# Mutating a minibinder against an HK97 gp10 family phage protein

The binder covers a surface of beta strands and adjoining loops on its target, an HK97 gp10 family phage protein from Pseudomonadota. Charged, aromatic and aliphatic side chains share this surface, facing the helices of the 65-residue binder. All structures and binding outcomes here come from computation, not measurement.

Target sequence: MTNAIEQAVEAKRAFGKTVCQRISENIAKLGFSVQTGITLPDFEAAEFSLVTDPYSQSQDLVGYWYNTGKQRIGQIKFHGDGSFYAEYDVVQPHPSKKQFFVEAINAWGQQDNIKTEAKLLDIPQ

Starting binder: QSYAEKVKEALKNGDLVEARIYAFLFFRGDEEIADSAISHFARAKKEEREKIFDEGVEKFRKKYQ

In silico complex, binder last:
């Protein structure tokens, strides 16, 4: 029982790393190239748990990412039917305006078909 | 335009990234409530997404009022 999370993580490690690479590619495409201090998703840094999905009743492996301020910045969720969902946010405060630049990335699909969507949003503070 | 209105507009337009960001802001970062709605938007049929969000709004109202 105590090893159930580690067994689930091991089963998903290779695919999870592929998803993290795809998210990192989307961060690069949206032009945060001049920003510093960006934390890219690292599969090994995620905090994993097993969670019963109230929608499907399947047992999901869920990993969470946090920034240095202990705020959640992303998640990756592997569903029992083989599908997955992930989200990741890169948040940068504007240096002179009362706003944030948020690069928000979703990834979803199956092991043989990863879809991504990314948007750059300006959020008033 | 309120964050709740922004969520519903984004869901109607199929902009799921915007929908989740505005939903997270609406729920004031309550991760439990946000996850109960946001993580299901992509799997739900388009016509069900507003209902899923409205259920999260009800949970939020009960928890904080």
């Amino acid at each position: 029982m105590t090893n159930a999370i580690e067994q689930a993580v091991e089963a998903k490690r290779a695919f999870g790393k592929t998803v993290c690479q795809r998210i990192s590619e989307n961060i690069a495409k949206l032009g945060f190239s001049v920003q510093t201090g960006i934390t890219l998703p690292d599969f090994e840094a995620a905090e994993f748990s097993l969670v019963t999905d109230p929608y499907s009743q399947s047992q999901d492996l869920v990993g969470y990412w946090y920034n240095t301020g202990k705020q959640r910045i992303g998640q990756i969720k592997f569903h029992g039917d083989g599908s997955f969902y992930a989200e990741y946010d890169v948040v940068q405060p504007h240096p002179s305006k009362k706003q944030f630049f948020v690069e928000a990335i979703n990834a979803w699909g199956q092991q043989d078909n990863i879809k991504t969507e990314a948007k750059l949003l300006d959020i008033p503070q | 335009q309120s964050y709740a209105e922004k969520v519903k507009e984004a869901l109607k337009n199929g902009d799921l990234v915007e929908a989740r960001i505005y939903a997270f802001l609406f729920f004031r970062g309550d991760e439990e409530i946000a996850d109960s709605a946001i993580s299901h938007f992509a799997r739900a049929k388009k016509e069900e997404r507003e209902k899923i969000f409205d259920e999260g709004v009800e949970k939020f109202r009960k928890k904080y009022q």

Each step mutates the parent, meaning the best binder so far.

1. What follows from R to F at position 43, where the helix 3 arginine forms a salt bridge with target D53 and rests against H79? The variant is predicted to bind more weakly. Its placement is uncertain, but phenylalanine cannot pair with an acid, which may explain the loss.

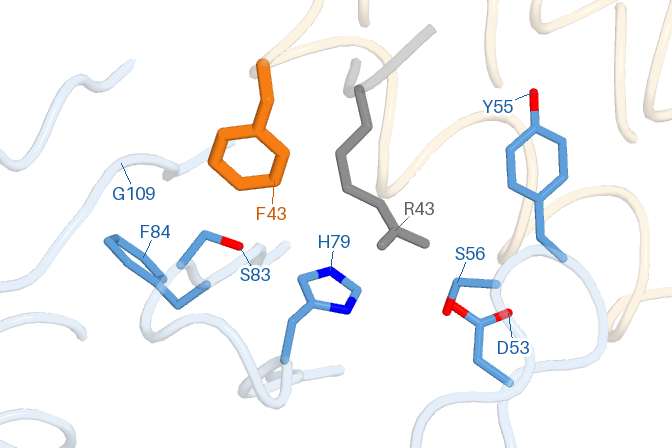
R to F at position 43 near target D53 and H79, with the old side chain gray, the new one orange and target residues blue. Throughout, dashed lines are the polar contacts of just the one model drawn; the text counts only contacts that most of the models share.

2. How do D to Q at position 35, R to T at position 43 and E to M at position 48 fare together? Binder D35 pairs with target R72 and hydrogen-bonds to Q75, binder R43 meets target D53 and H79, and binder E48 has no lasting partner. The result is a large predicted loss, with no reliable bound structure. Removing the salt bridges is a plausible cause, though no mutation can be singled out.

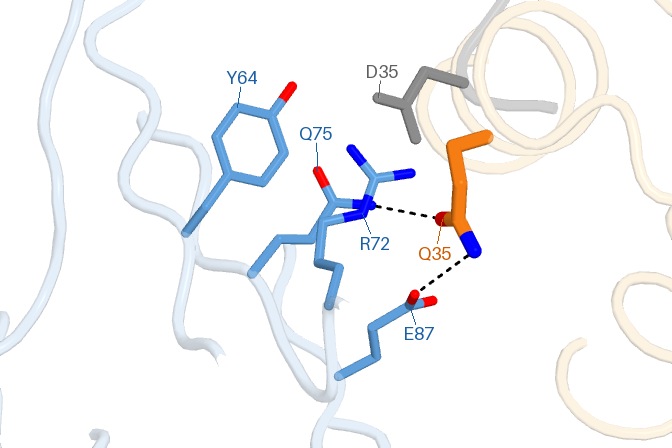
D to Q at position 35, with target R72, Q75 and E87.

3. What does I to H at position 21 do, where helix 2 lies against target A104, L121 and I123? It is predicted to diminish binding sharply. The new contacts are unresolved, but a polar ring probably suits this nonpolar patch poorly.

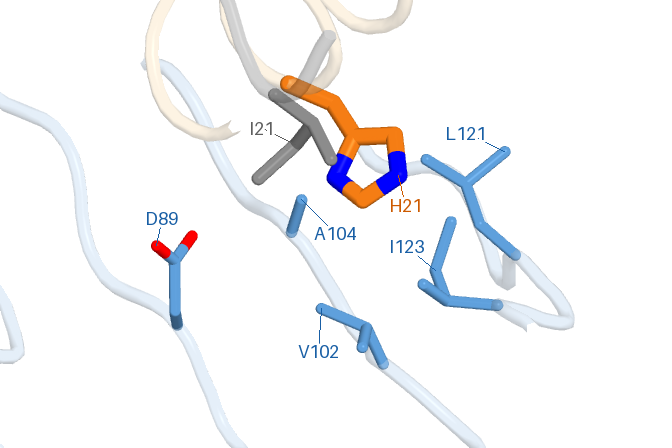
I to H at position 21, overlaid on the parent's pose beside target A104, L121 and I123.

4. What happens with L to F at position 16, V to G at position 17 and R to K at position 20? Binder L16 grazes target N106 and E117, and binder V17 nestles among these and target A104 and K119. Binder R20 forms salt bridges with target E87 and D89 and hydrogen bonds with N106 and the I105 backbone. The variant scores far below the parent and cannot be placed with confidence. Lysine keeps the charge but may not reproduce arginine's spread of hydrogen bonds, while the other mutations likely disturb packing.

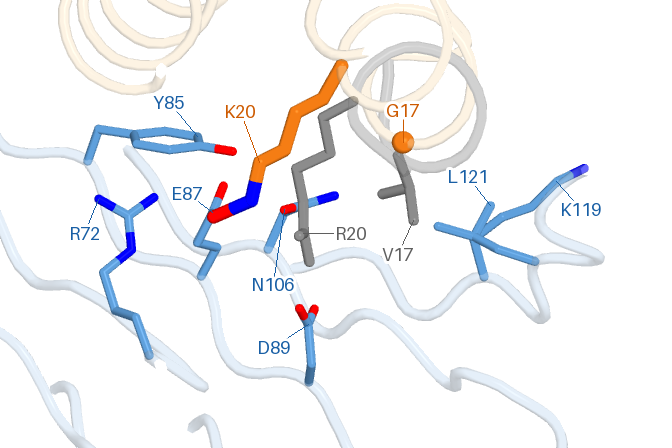
R to K at position 20 and V to G at position 17, with target E87, D89, N106 and K119.

5. What about L to F at position 16 alone, given leucine's light contact with target N106 and E117? This is predicted to be damaging. No dependable pose emerges, so crowding by the larger, rigid ring is only a possibility.

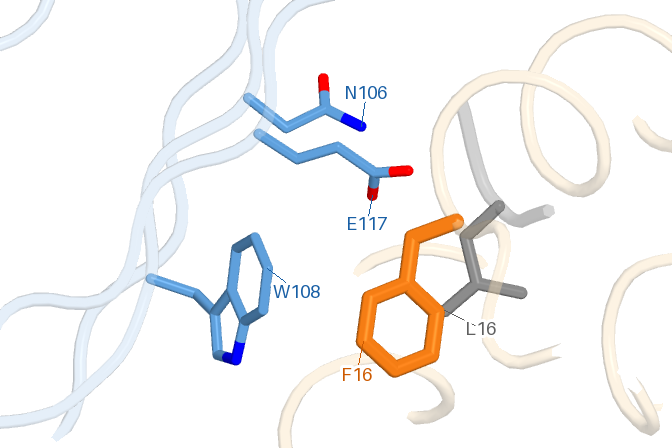
L to F at position 16, with target N106, W108 and E117.

6. And V to G at position 17 alone, where valine sits among target A104, N106, E117 and K119? The answer is a predicted loss, with the binding geometry left unclear. Glycine offers no side chain for packing and may loosen the helix. Neither this mutation nor the previous one costs as much as the combination in step 4.

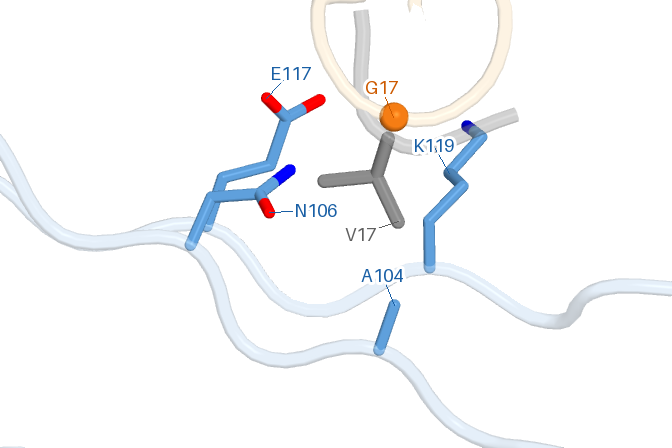
V to G at position 17, with target A104, N106, E117 and K119.

7. How does R to E at position 43 compare, at the site touching target D53 and H79? It is predicted to bind much more weakly than the parent. Although the structure is uncertain, an acid facing target D53 would turn attraction into repulsion, which could explain a steeper loss than with phenylalanine.

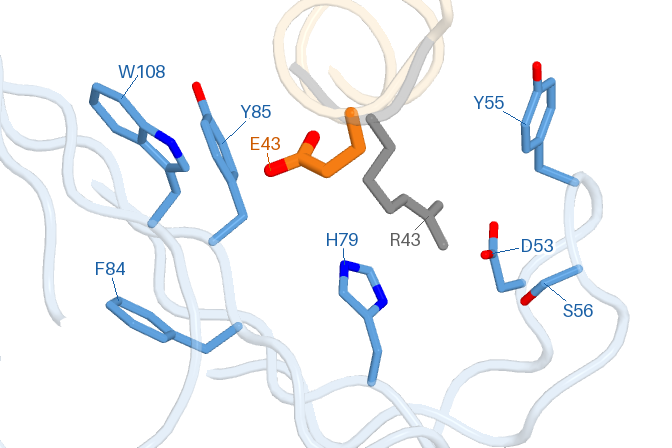
R to E at position 43, overlaid on the parent's pose near target D53 and H79.

8. What comes of E to R at position 31, D to S at position 35 and K to I at position 59? Binder E31 leans on target R72, and binder K59 has no steady contact. Binder D35 engages target R72 and Q75 but lies near the acidic E87. Together the mutations bring a large predicted gain, and all three are carried forward. Binder R31 hydrogen-bonds to the backbone of target R72 despite their like charges, binder S35 keeps the bond to target Q75, and binder I59 brings helix 4 against target P54 and Y55. The binder's V17 backbone also gains a bond to target E117. Less repulsion between acids and added nonpolar packing may both contribute, but their shares are unknown.

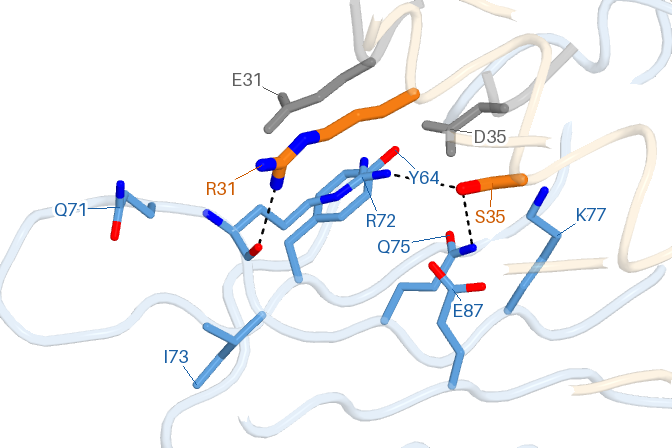
D to S at position 35 and E to R at position 31, with target R72, Q75 and E87.

9. Does E to N at position 32 matter, when the glutamate only brushes target V51 and P54? It is predicted to boost binding and becomes part of the parent. The asparagine hydrogen-bonds to the backbone of target T52 and rests on P54. Nearby, binder I33 reaches target P54 and binder S35 bonds to target K77, though some packing on target N106 and W108 is lost. A shorter, neutral side chain may let helix 3 settle closer to the loop.

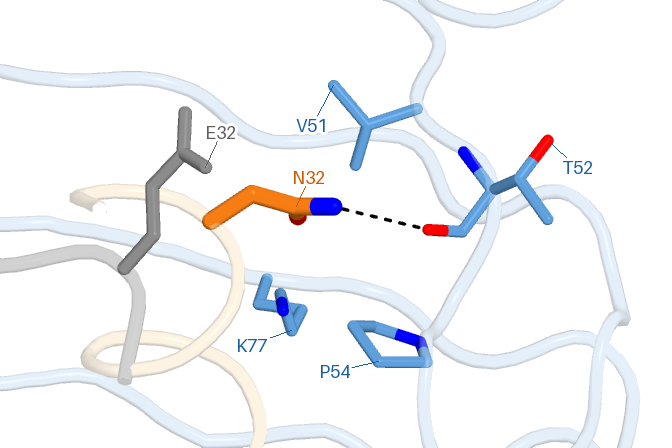
E to N at position 32, with target V51, T52 and P54.

10. What is the effect of R to Q at position 20, N to V at position 32 and S to N at position 36? Binder R20 holds target E87, D89 and N106, binder N32 meets target T52 and P54, and binder S36 hydrogen-bonds to target D53 beside P54 and Y55. The set is predicted to be very damaging and yields no trustworthy pose. Glutamine lacks the charge, valine lacks a polar side chain and asparagine needs more room, so any of them could contribute.

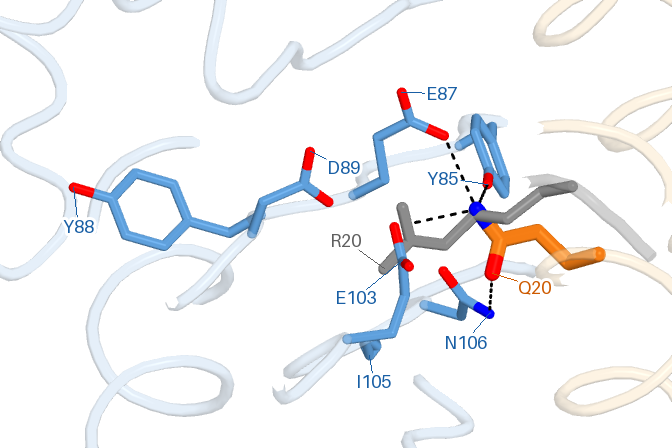
R to Q at position 20, with target E87, D89 and N106.

11. Where do R to A at position 20, S to R at position 35 and A to I at position 37 lead? Binder R20 pairs with target E87 and D89, binder S35 bonds to target Q75 and K77, and binder A37 touches target Y55. This variant scores far below the parent. Its contacts are uncertain, but lost salt bridges and extra bulk on helix 3 are both reasonable suspects.

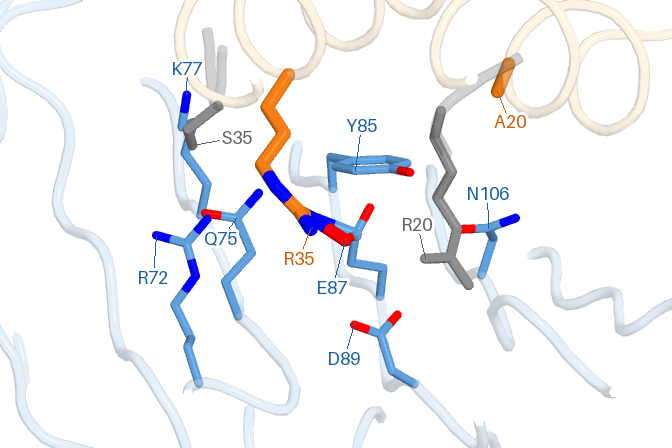
S to R at position 35 and R to A at position 20, with target Q75, K77, E87 and D89.

12. How does H to Y at position 40 fare, where histidine hydrogen-bonds to target D53 and lies against Y55? Binding is predicted to be weaker. Tyrosine still touches target Y55 but drops the bond to D53. Binder A42 and R43 also lose contact with target Y85 and H79, respectively, suggesting that the longer ring displaces this end of the helix.

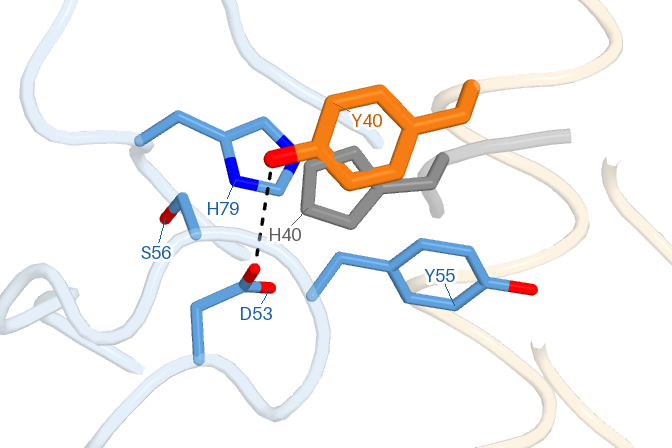
H to Y at position 40, with target D53, Y55 and H79.

13. What about I to K at position 38, where isoleucine rests on target Y85? A large predicted loss follows, without a clear bound arrangement. Lysine may bring a charge into a partly buried site that prefers nonpolar contact.

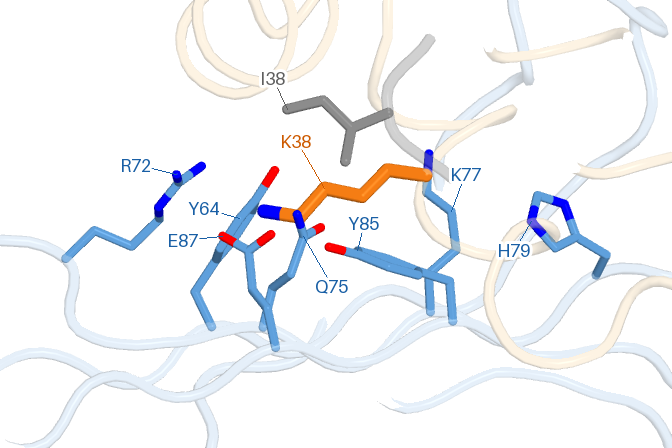
I to K at position 38, overlaid on the parent's pose near target K77, Y85 and E87.

14. What does G to K at position 56 do, where the helix 4 backbone hydrogen-bonds to target Y55? It is predicted to diminish binding greatly. The new geometry is unresolved, but glycine probably leaves room for the tyrosine that a long side chain would take away.

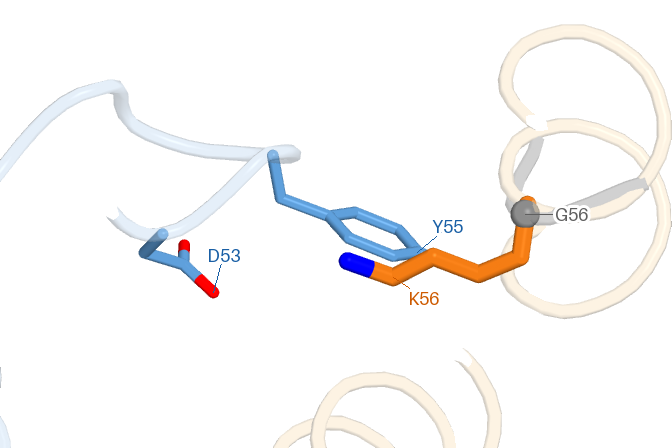
G to K at position 56, overlaid on the parent's pose beside target D53 and Y55.

15. How do R to Y at position 31, S to D at position 39 and G to D at position 56 combine? In this parent, binder R31 contacts target Y64 and Y66, binder S39 bonds to target H79 and touches Y85, and the binder's G56 backbone bonds to target Y55. The variant is predicted to bind far more weakly. Yet binder Y31 hydrogen-bonds to target D89, binder D39 adds a salt bridge to target K77, and binder D56 bonds to target Y55. Binder N32 does leave target T52 and P54, but the contacts do not readily explain so large a loss. Stripping water from the new acids may be costly.

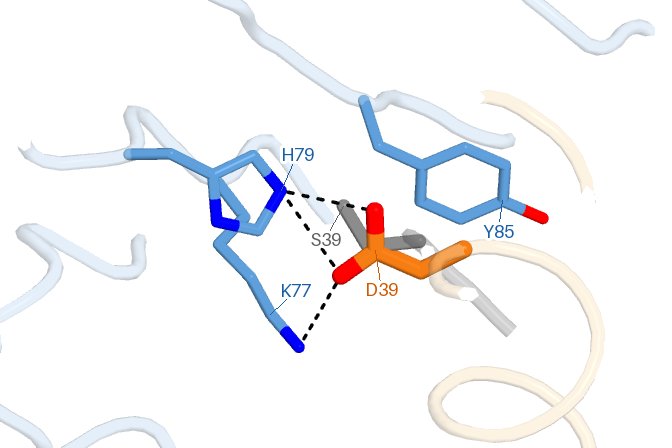
S to D at position 39, with target K77, H79 and Y85.

16. What follows from I to A at position 38, the site resting on target Y85? This is predicted to be advantageous, and the variant becomes the parent. Alanine still touches Y85, while binder V17, E18 and I21 gain packing on target N106, L121 and A104, respectively. Losses include the salt bridge from binder E18 to target K119 and the bond from binder N32 to target T52. The smaller side chain may let the helices seat more comfortably.

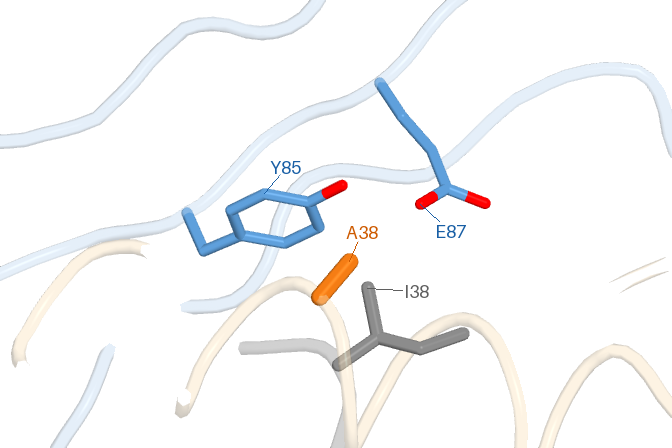
I to A at position 38, with target Y85 and E87.

17. And A to D at position 38, replacing the methyl group against target Y85? It scores far below the parent, with no well-defined pose. Since lysine also fares badly here, the site appears to disfavor charge of either sign.

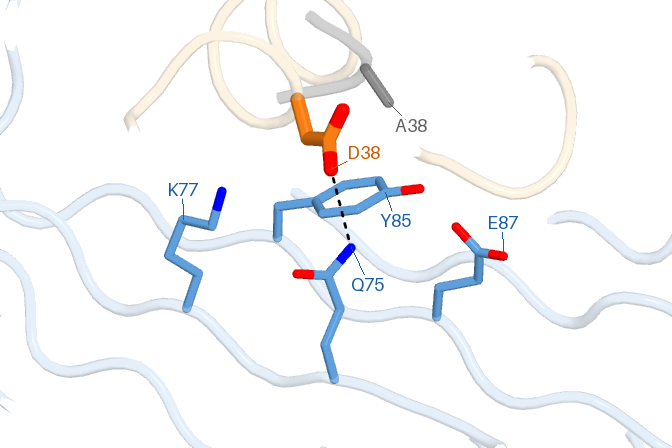
A to D at position 38, with target K77, Y85 and E87.

The best design comes from step 16 and is predicted to bind much more tightly than the start, with a confidently modelled interface. It carries E to R at position 31, E to N at position 32, D to S at position 35, I to A at position 38 and K to I at position 59.

Final binder: QSYAEKVKEALKNGDLVEARIYAFLFFRGDRNIASSAASHFARAKKEEREKIFDEGVEIFRKKYQ

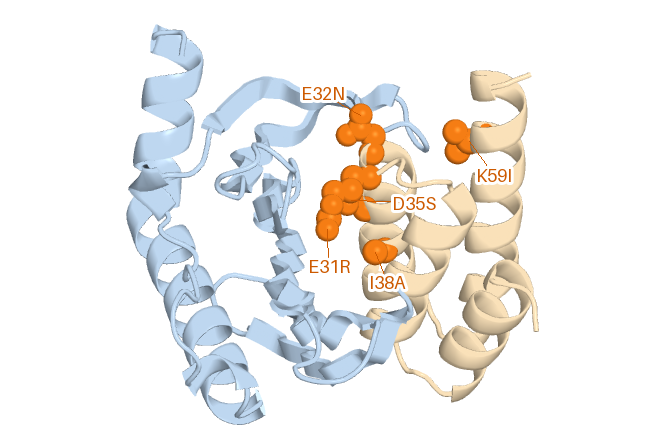
The whole final complex, with the target pale blue, the binder pale orange and side chains that differ from the start as orange spheres.

On binder helix 2, the predictions favor aliphatic L16, V17 and I21 against the target's strands, over phenylalanine, glycine and histidine, respectively. They also support keeping binder R20 opposite target E87 and D89, although it is only ever mutated alongside other positions.

On helix 3, they favor neutral asparagine at 32, small nonpolar alanine at 38, histidine at 40 to bond with target D53, and arginine at 43 near target D53 and H79. On helix 4, binder G56 appears to leave space for target Y55. Binder R31, S35 and I59 are favored as a group: in the final model the first two engage target E87 and its neighbors, while the isoleucine covers target P54 and Y55. Above all, the predictions argue against a polar ring at binder position 21, either charge at 38, an acid at 43 and a long side chain at 56.